Side-chain requirements of a minibinder against a staphylococcal DUF1381 protein

A binder for this site on the DUF1381 domain-containing protein from Staphylococcus has to meet two kinds of chemistry. A helix displays leucine, methionine and tyrosine side chains that are largely nonpolar, while the neighboring strands and loops present amides, charges and backbone groups that need hydrogen-bond partners once water is displaced. Mutants of a 94-residue minibinder are compared here on that mixed surface, each against the best design so far. All structures and effects on binding are computed, and none is measured.

Target sequence: MAKEVIGRNERVILVQVNTKTGDERALYKDDYGGGFQPTTNVAAATDFETKEKADKLAEMLNMLYSMTGNVFKAHSVSEVVERKFLDKELTDNVEKENETTERDTNS

Starting binder: SNNFITTRDLLKQLLELLKKYYTQVKNAGGDKKKKADLKSKAKQVNKAFKMLAKGQAGYKPEKNEEEVEKLEPDEYLKAVIALAKRILKYLFGD

This is the structural model for those sequences.
């Protein structure tokens, strides 16, 4: 499993939604004193690792948006990125071996 | 009007909300129930303010926080507004 490119990567991010327009911004932590900032660059979004961690901040942000009369809502969002070799010979062999092994040996 | 809001903007809006509560406490006269309700709302805002500020580089909590919690509503709001102003200046230069 190559973690640099190939495989499946999961993360949990926050998305700020303008409930009037539908505009979406991911949230990232600005290490230079800006706090959590909105961005359209989803790759820059902070990885909260778990829904529980993301929801703690989202709940607080949503309380603050409500208290200040803002139209925004923060949501925890699951992001999954999966990259596979497109070499059919390698991919086919791996998929066949895993499928057979899972059905014949792990059931 | 804005399509997004930043943490800096939200902290500034929380400070303005604390100022609004302070004005309402000062205008409440002898209505102790209204003043207590306003302090309770200000406690929620202050808690949220500190939680957001703790995520910023360089944040350092003030000593005497428990002593502030015991203050009467008008003095409580005065103290938390002063704290919020100091935090915003330290973090963002505002």
């Amino acid at each position: 499993m190559a973690k640099e490119v190939i495989g499946r990567n999961e993360r949990v991010i926050l998305v700020q939604v303008n409930t009037k327009t539908g505009d979406e911004r991911a949230l990232y932590k600005d290490d230079y004193g800006g706090g959590f900032q909105p961005t359209t660059n989803v790759a820059a979004a902070t990885d909260f690792e778990t829904k529980e961690k993301a929801d703690k901040l989202a709940e607080m942000l949503n309380m603050l948006y409500s208290m200040t009369g803002n139209v925004f809502k923060a949501h925890s969002v699951s992001e999954v990125v999966e990259r596979k070799f497109l070499d059919k010979e390698l991919t086919d062999n791996v998929e066949k071996e895993n499928e057979t092994t899972e059905r014949d040996t792990n059931s | 009007s804005n399509n997004f809001i930043t943490t800096r903007d939200l902290l500034k809006q929380l400070l303005e909300l604390l100022k609004k509560y302070y004005t309402q406490v000062k205008n409440a006269g002898g209505d102790k129930k209204k003043k207590a309700d306003l302090k309770s709302k200000a406690k929620q805002v202050n808690k949220a303010f500190k939680m957001l500020a703790k995520g910023q580089a360089g944040y350092k909590p003030e000593k005497n926080e428990e002593e502030v919690e015991k203050l009467e509503p008008d003095e409580y709001l005065k103290a938390v507004i002063a704290l919020a102003k100091r935090i915003l200046k330290y973090l963002f230069g505002d």

In the starting model, the binder's N-terminal loop lies along the target's strands, and its first two helices meet the target helix between M60 and T68. Every mutation is in the binder, and mutations are carried forward only where stated.

The first mutant, N2W/I5H, is expected to be a weaker binder than the start. Originally, N2 and I5 form backbone hydrogen bonds to target N18 and Q16, respectively, and I5 rests against target Y65 and F72. The more polar histidine may suit these aromatic neighbors poorly, but the mutant cannot be placed reliably, so its contacts are unknown.

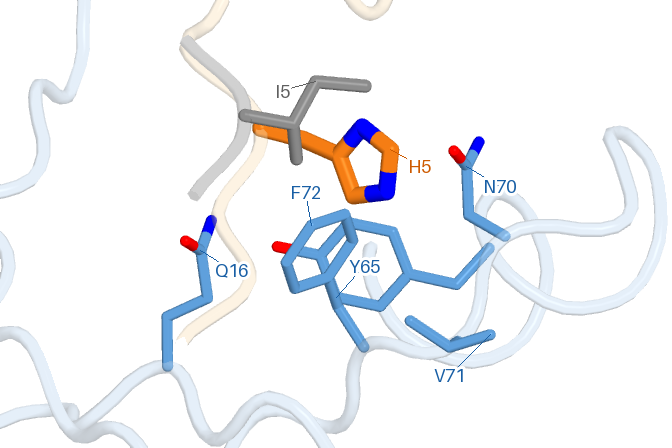
I5H is overlaid on the earlier pose near target Q16, Y65 and F72, with the old side chain gray, the new one orange and target residues blue. Dashes in these pictures mark polar contacts in a single prediction; the text goes by what most predictions agree on, which may be fewer bonds.

I5F/T6I also gives a predicted loss. It enlarges the side chain facing target Y65 and F72 and removes a hydroxyl beside target Q37 and P38. Crowding or lost polarity could be responsible, though no dependable bound arrangement emerges to distinguish them.

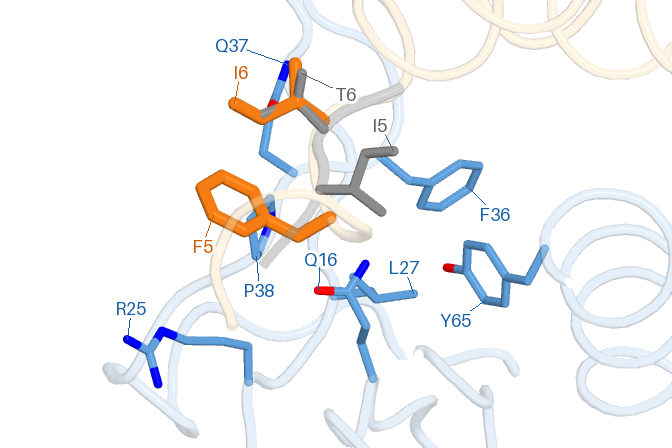
I5F/T6I is overlaid on the earlier pose near target Q16, Q37, P38 and Y65.

N3Y/A48V is computed to be unfavorable. In the start, N3 touches target D23 and A48 lies against target L64. Both replacements add bulk, and valine is less suited to a helix than alanine, but the mutant's placement is too uncertain to support either explanation.

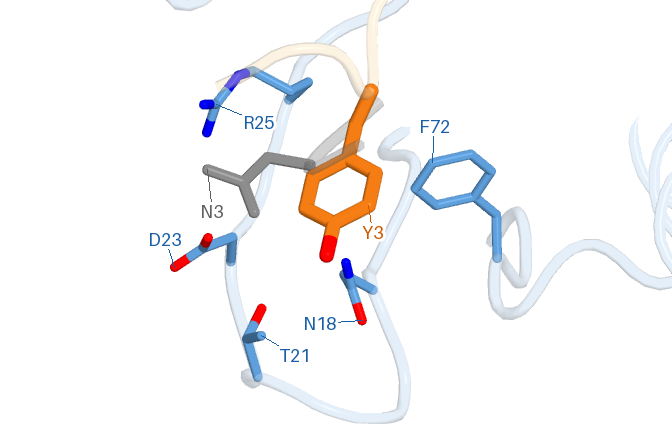
N3Y is shown with target N18, D23 and R25.

T6N/G55I brings a predicted gain and becomes the best design so far. Where T6 only touched target Q37 and P38, N6 hydrogen-bonds to Q37. I55 exchanges glycine's backbone bond to target K29 for nonpolar contact with target L57. Binder F4 also spreads onto target Q16, D23 and E24, although binder N3 leaves D23 and binder Q56 loses its bond to target G35. Both new side chains plausibly match their partners, amide to amide and hydrocarbon to hydrocarbon, but their contributions cannot be separated.

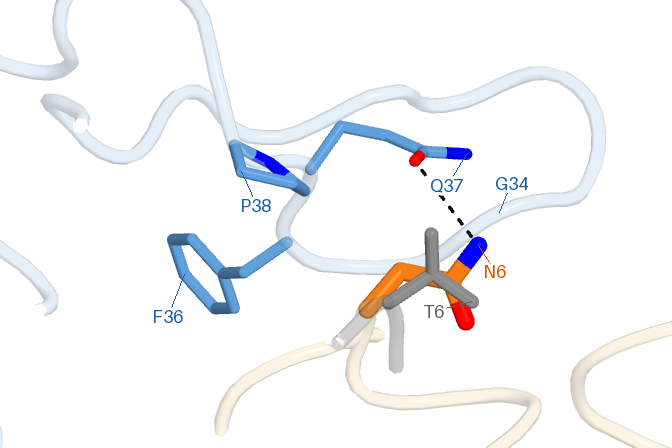
T6N is shown with target F36, Q37 and P38.

On this background, L52H/Q56G is expected to bind more weakly. L52 lay against target L64, whereas H52 meets target M60. G56 keeps the backbone bond that Q56 made to target K29 but gives up target G35, and binder V45 parts from target M67. A polar imidazole probably fits the nonpolar helix face less well, and glycine may loosen the binder's own helix.

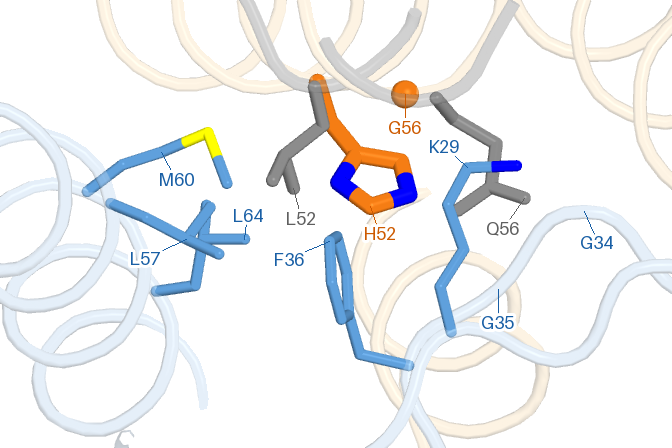
L52H/Q56G is shown with target K29, G35, M60 and L64.

A large predicted loss follows from F4N/I5W. F4 spanned target Q16, D23, E24, R25 and P38, of which N4 retains only P38. W5 lies by target N70, having lost Y65, F72 and the backbone bond to Q16. The hydrogen bonds from binder N6 and Q13 also disappear, suggesting that the whole N-terminal segment is unseated.

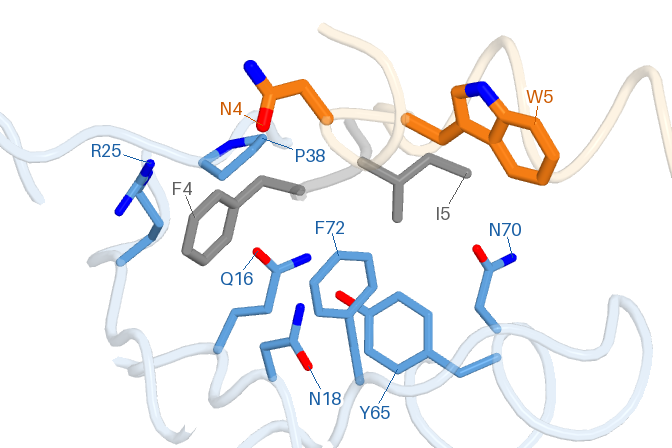
F4N/I5W is shown with target Q16, P38, Y65, N70 and F72.

L17F/I55F leaves predicted binding about the same. L17 only grazed target M67, while F17 meets target T68, and F55 reaches target K56 as well as L57. Binder residues 6 to 8 also pick up contacts with target G34. The rings appear to be accommodated, but the added contact yields no evident advantage.

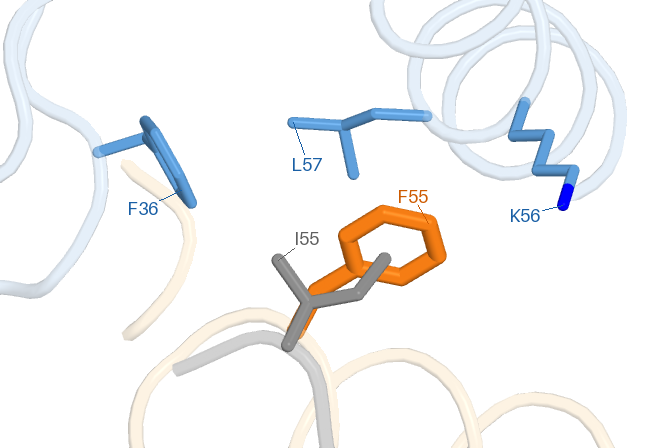
I55F is shown with target F36, K56 and L57.

M51I/F92Q is computed to be roughly neutral. Isoleucine preserves methionine's contact with target M60, whereas Q92 makes no lasting contact in place of the phenyl ring against target G33, G34 and G35. That ring's contact with the glycine loop therefore seems dispensable.

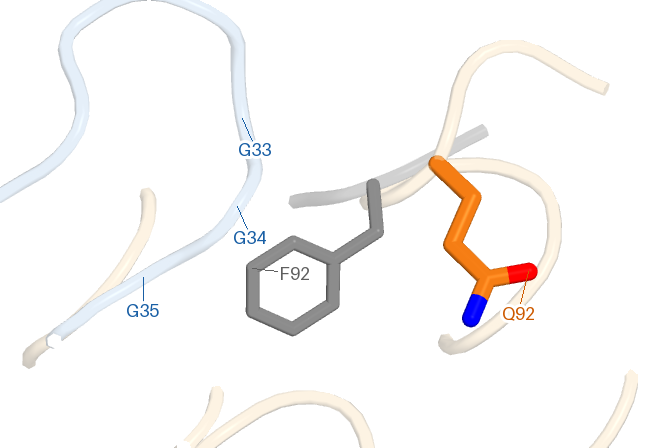
F92Q is shown with target G33, G34 and G35.

For N6D/Q13N, the prediction is a loss. D6 stays beside target Q37 without the hydrogen bond, perhaps because a carboxylate cannot donate one as an amide can. N13, shorter by a methylene, touches target T68 instead of bonding to target N70. Binder F4 also withdraws from target Q16, D23 and E24, so the cost may be spread over several positions.

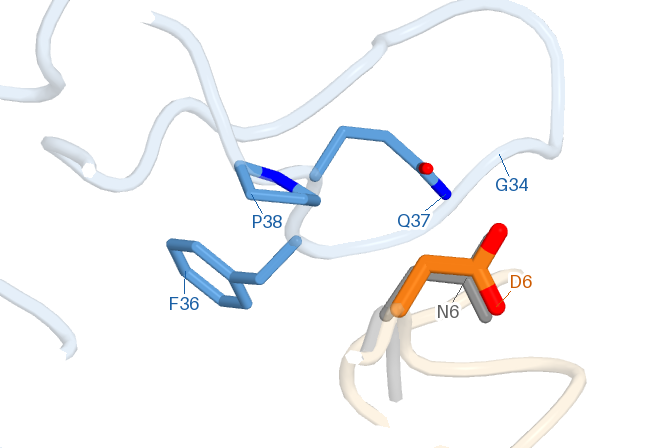
N6D is shown with target F36, Q37 and P38.

L17A/V45I makes little difference to expected binding. Alanine gives up leucine's marginal contact with target M67, and I45 meets that methionine as V45 did. This edge of the interface seems tolerant of size changes. A new backbone bond between binder R8 and target G34 brings no net benefit.

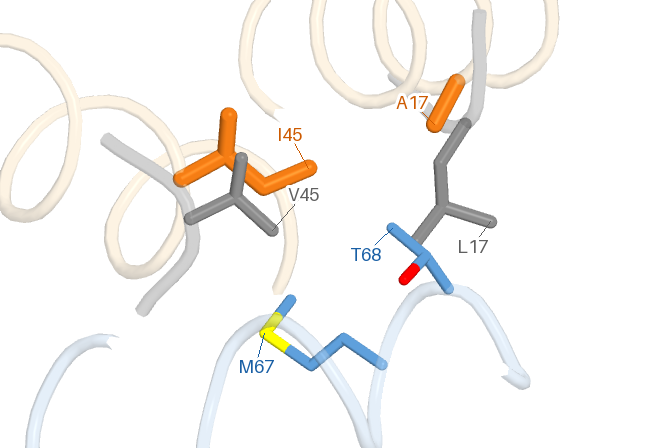
L17A/V45I is shown with target M67 and T68.

Q56K/F92L is computed to be strongly unfavorable. Q56 made a backbone bond to target K29 and lay against target G35, while K56 only brushes target D31 and Y32. L92 loses the glycine loop. Since that loss was tolerated in M51I/F92Q, lysine is the likelier cause, possibly through repulsion from target K29, but it is not tested alone.

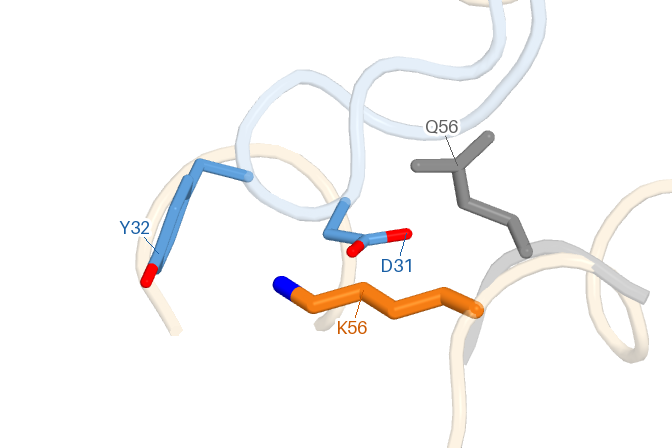
Q56K is shown near target D31 and Y32, with the old binder overlaid on the new pose.

L14G/M51E is expected to be a much stronger binder, and it becomes the best design so far. G14 retains only a trace of contact with target T68, where leucine met both L64 and T68, and E51 stays against target M60. Elsewhere, binder F4, K47 and L52 gain target F72, M60 and L57, respectively, while binder I5 leaves target Y65. Removing leucine may let the helices settle differently, and glutamate may complement nearby target K56. The contacts do not explain so large a change, however, and neither mutation can be credited alone.

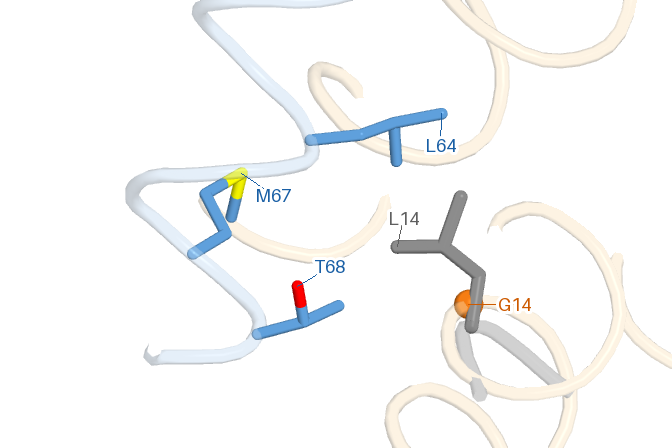
L14G is shown with target L64, M67 and T68.

Against this new background, Q44R/L83R produces no appreciable predicted change. R44 lies along target M63 and M67 as glutamine did, presumably through the methylene groups common to both. Position 83 has no persistent contact with the target in either form.

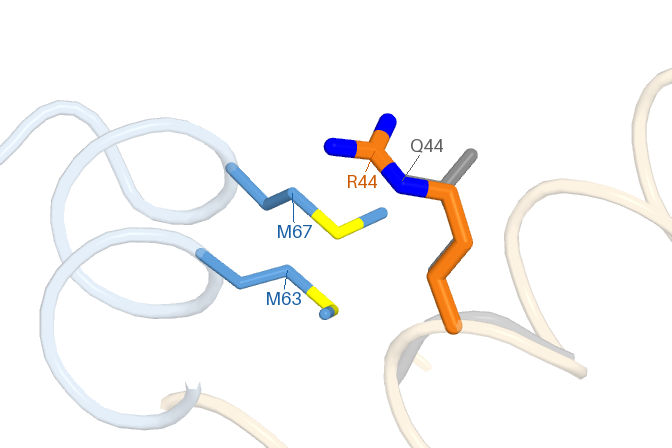
Q44R is shown with target M63 and M67.

F4Y/N6H carries a predicted loss. Y4 keeps target R25 and P38 but surrenders Q16, N18, D23, E24 and F72. H6 still hydrogen-bonds to target Q37, and binder N3 gains a bond to D23, yet the backbone pairing of binder T7 with target F36 is lost. Either the added hydroxyl or the bulkier histidine could be shifting the loop.

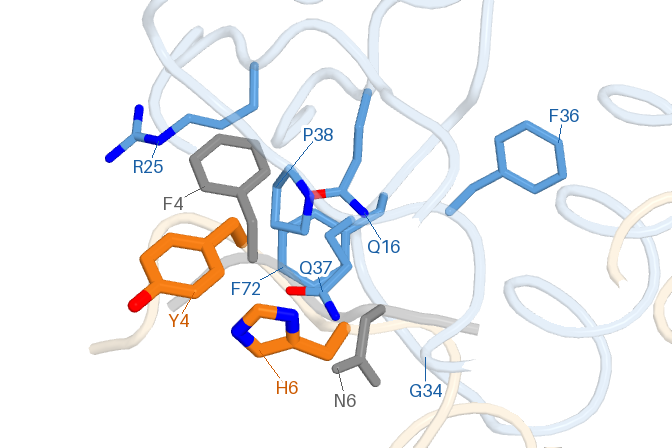
F4Y/N6H is shown with target Q16, R25, Q37, P38 and F72.

Weaker binding is likewise expected of F4N/L17R. Asparagine again reduces the broad footprint of F4 to target P38 alone. R17 replaces leucine's nonpolar contact with target M67 by hydrogen bonds to the backbone of M67 and T68. If those bonds help, they apparently cannot compensate for the missing ring.

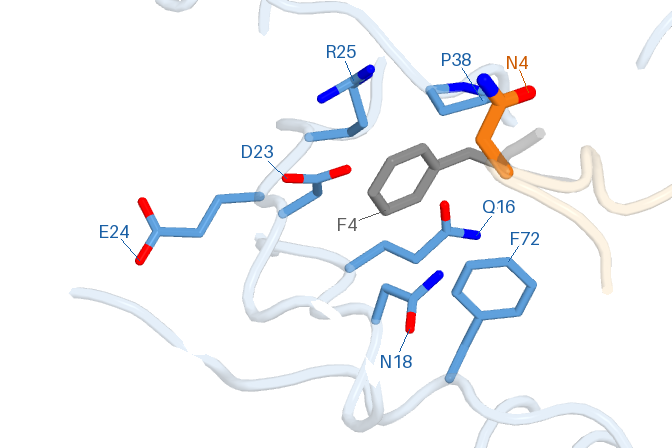
F4N is shown with target Q16, D23, R25, P38 and F72.

With Q44R/F92D, computed binding is essentially unchanged. R44 keeps target M67 but not M63, and D92 merely skims target G33, where phenylalanine covered G34 and G35. Both positions appear peripheral enough to accept a charge.

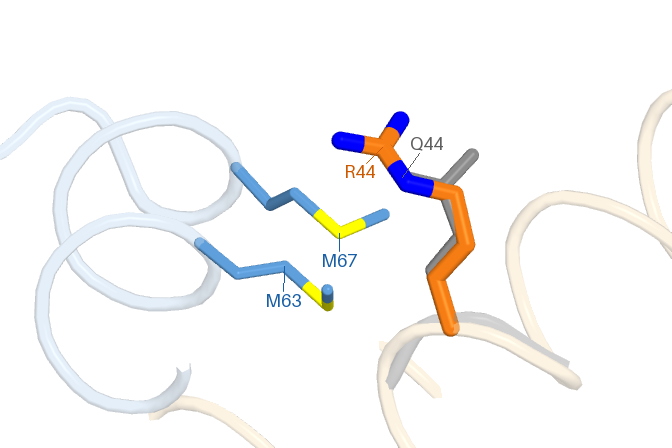
Q44R is shown beside target M63 and M67.

G14A/E72D is also predicted to be about neutral. Alanine's methyl group reaches target L64, whereas glycine scarcely met target T68, and binder residue 72 has no stable target contact before or after. Position 14 thus seems to have room for a small side chain.

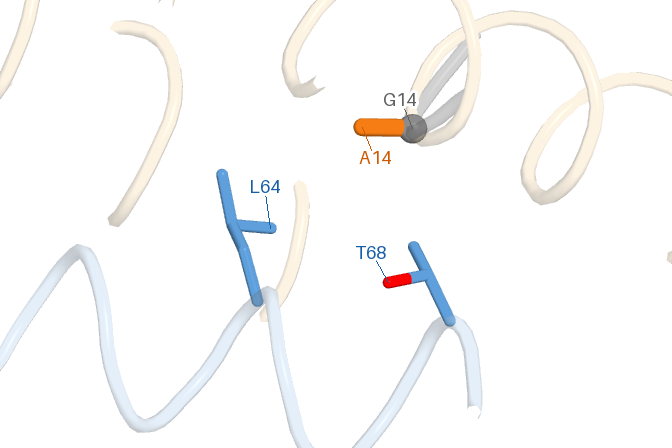
G14A is shown with target L64 and T68.

T7N/G14I is expected to be a much weaker binder. N7 preserves the backbone pairing with target F36 but lacks threonine's side-chain bond to that backbone. I14 restores contact with target L64 and T68, while binder F4 loses target Q16, N18 and E24. Binder I5 returns to target Y65, as when position 14 was leucine, which suggests that bulk there alters how the binder sits. The lost hydroxyl bond may matter as much.

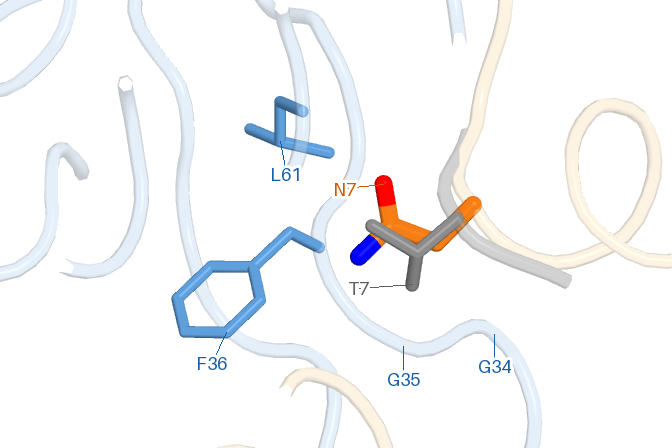
T7N is shown with target G34, G35, F36 and L61.

N6L/K41Y gives a large predicted loss. L6 still touches target Q37, but its side chain cannot hydrogen-bond, while residue 41 makes only glancing contact with target M67 as either lysine or tyrosine. Leaving the Q37 amide without its partner is the more plausible cause, although an effect of tyrosine is not excluded.

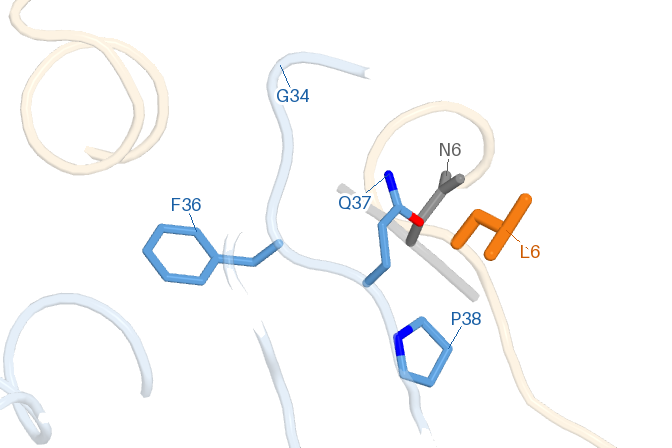
N6L is shown with target F36, Q37 and P38.

The best design overall carries T6N/L14G/M51E/G55I. It is expected to be a much stronger binder than the start, and its interface is modelled with confidence.

Final binder: SNNFINTRDLLKQGLELLKKYYTQVKNAGGDKKKKADLKSKAKQVNKAFKELAKIQAGYKPEKNEEEVEKLEPDEYLKAVIALAKRILKYLFGD

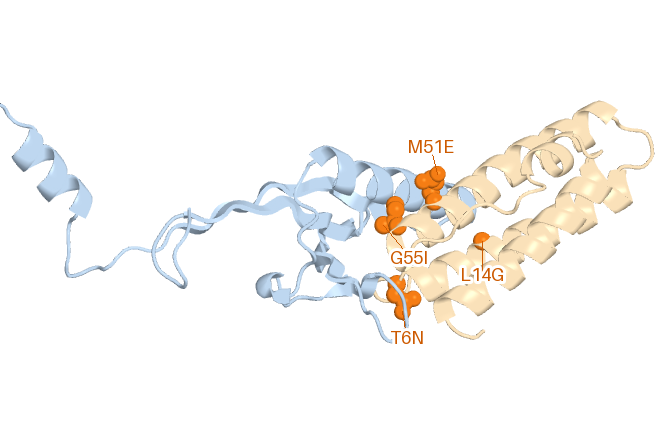
The final complex is shown with the target pale blue, the binder pale orange and the side chains that differ from the start as orange spheres.

Along the target's strands, the predictions favor a closely specified segment at binder positions 4 to 7: phenylalanine at 4 for broad contact, isoleucine at 5 against target F72 with its backbone bonded to Q16, asparagine at 6 to pair with target Q37, and threonine at 7 to bond to the backbone of target F36. They also favor retaining glutamine at 13, which reaches target N70, and at 56, beside target K29 and G35. Against the target helix, the preferred combination is nonpolar A48, L52 and I55, with glycine or alanine at 14 and glutamate at 51. Binder positions 17, 44, 45 and 92 appear more permissive.

The substitutions to avoid, by the same predictions, are asparagine or tyrosine at 4, aromatic rings at 5, residues that forfeit the side-chain hydrogen bonds at 6, 7 or 13, bulk at 14, histidine at 52, and lysine or glycine at 56. Because the mutations come in pairs, each preference for an individual position remains an inference.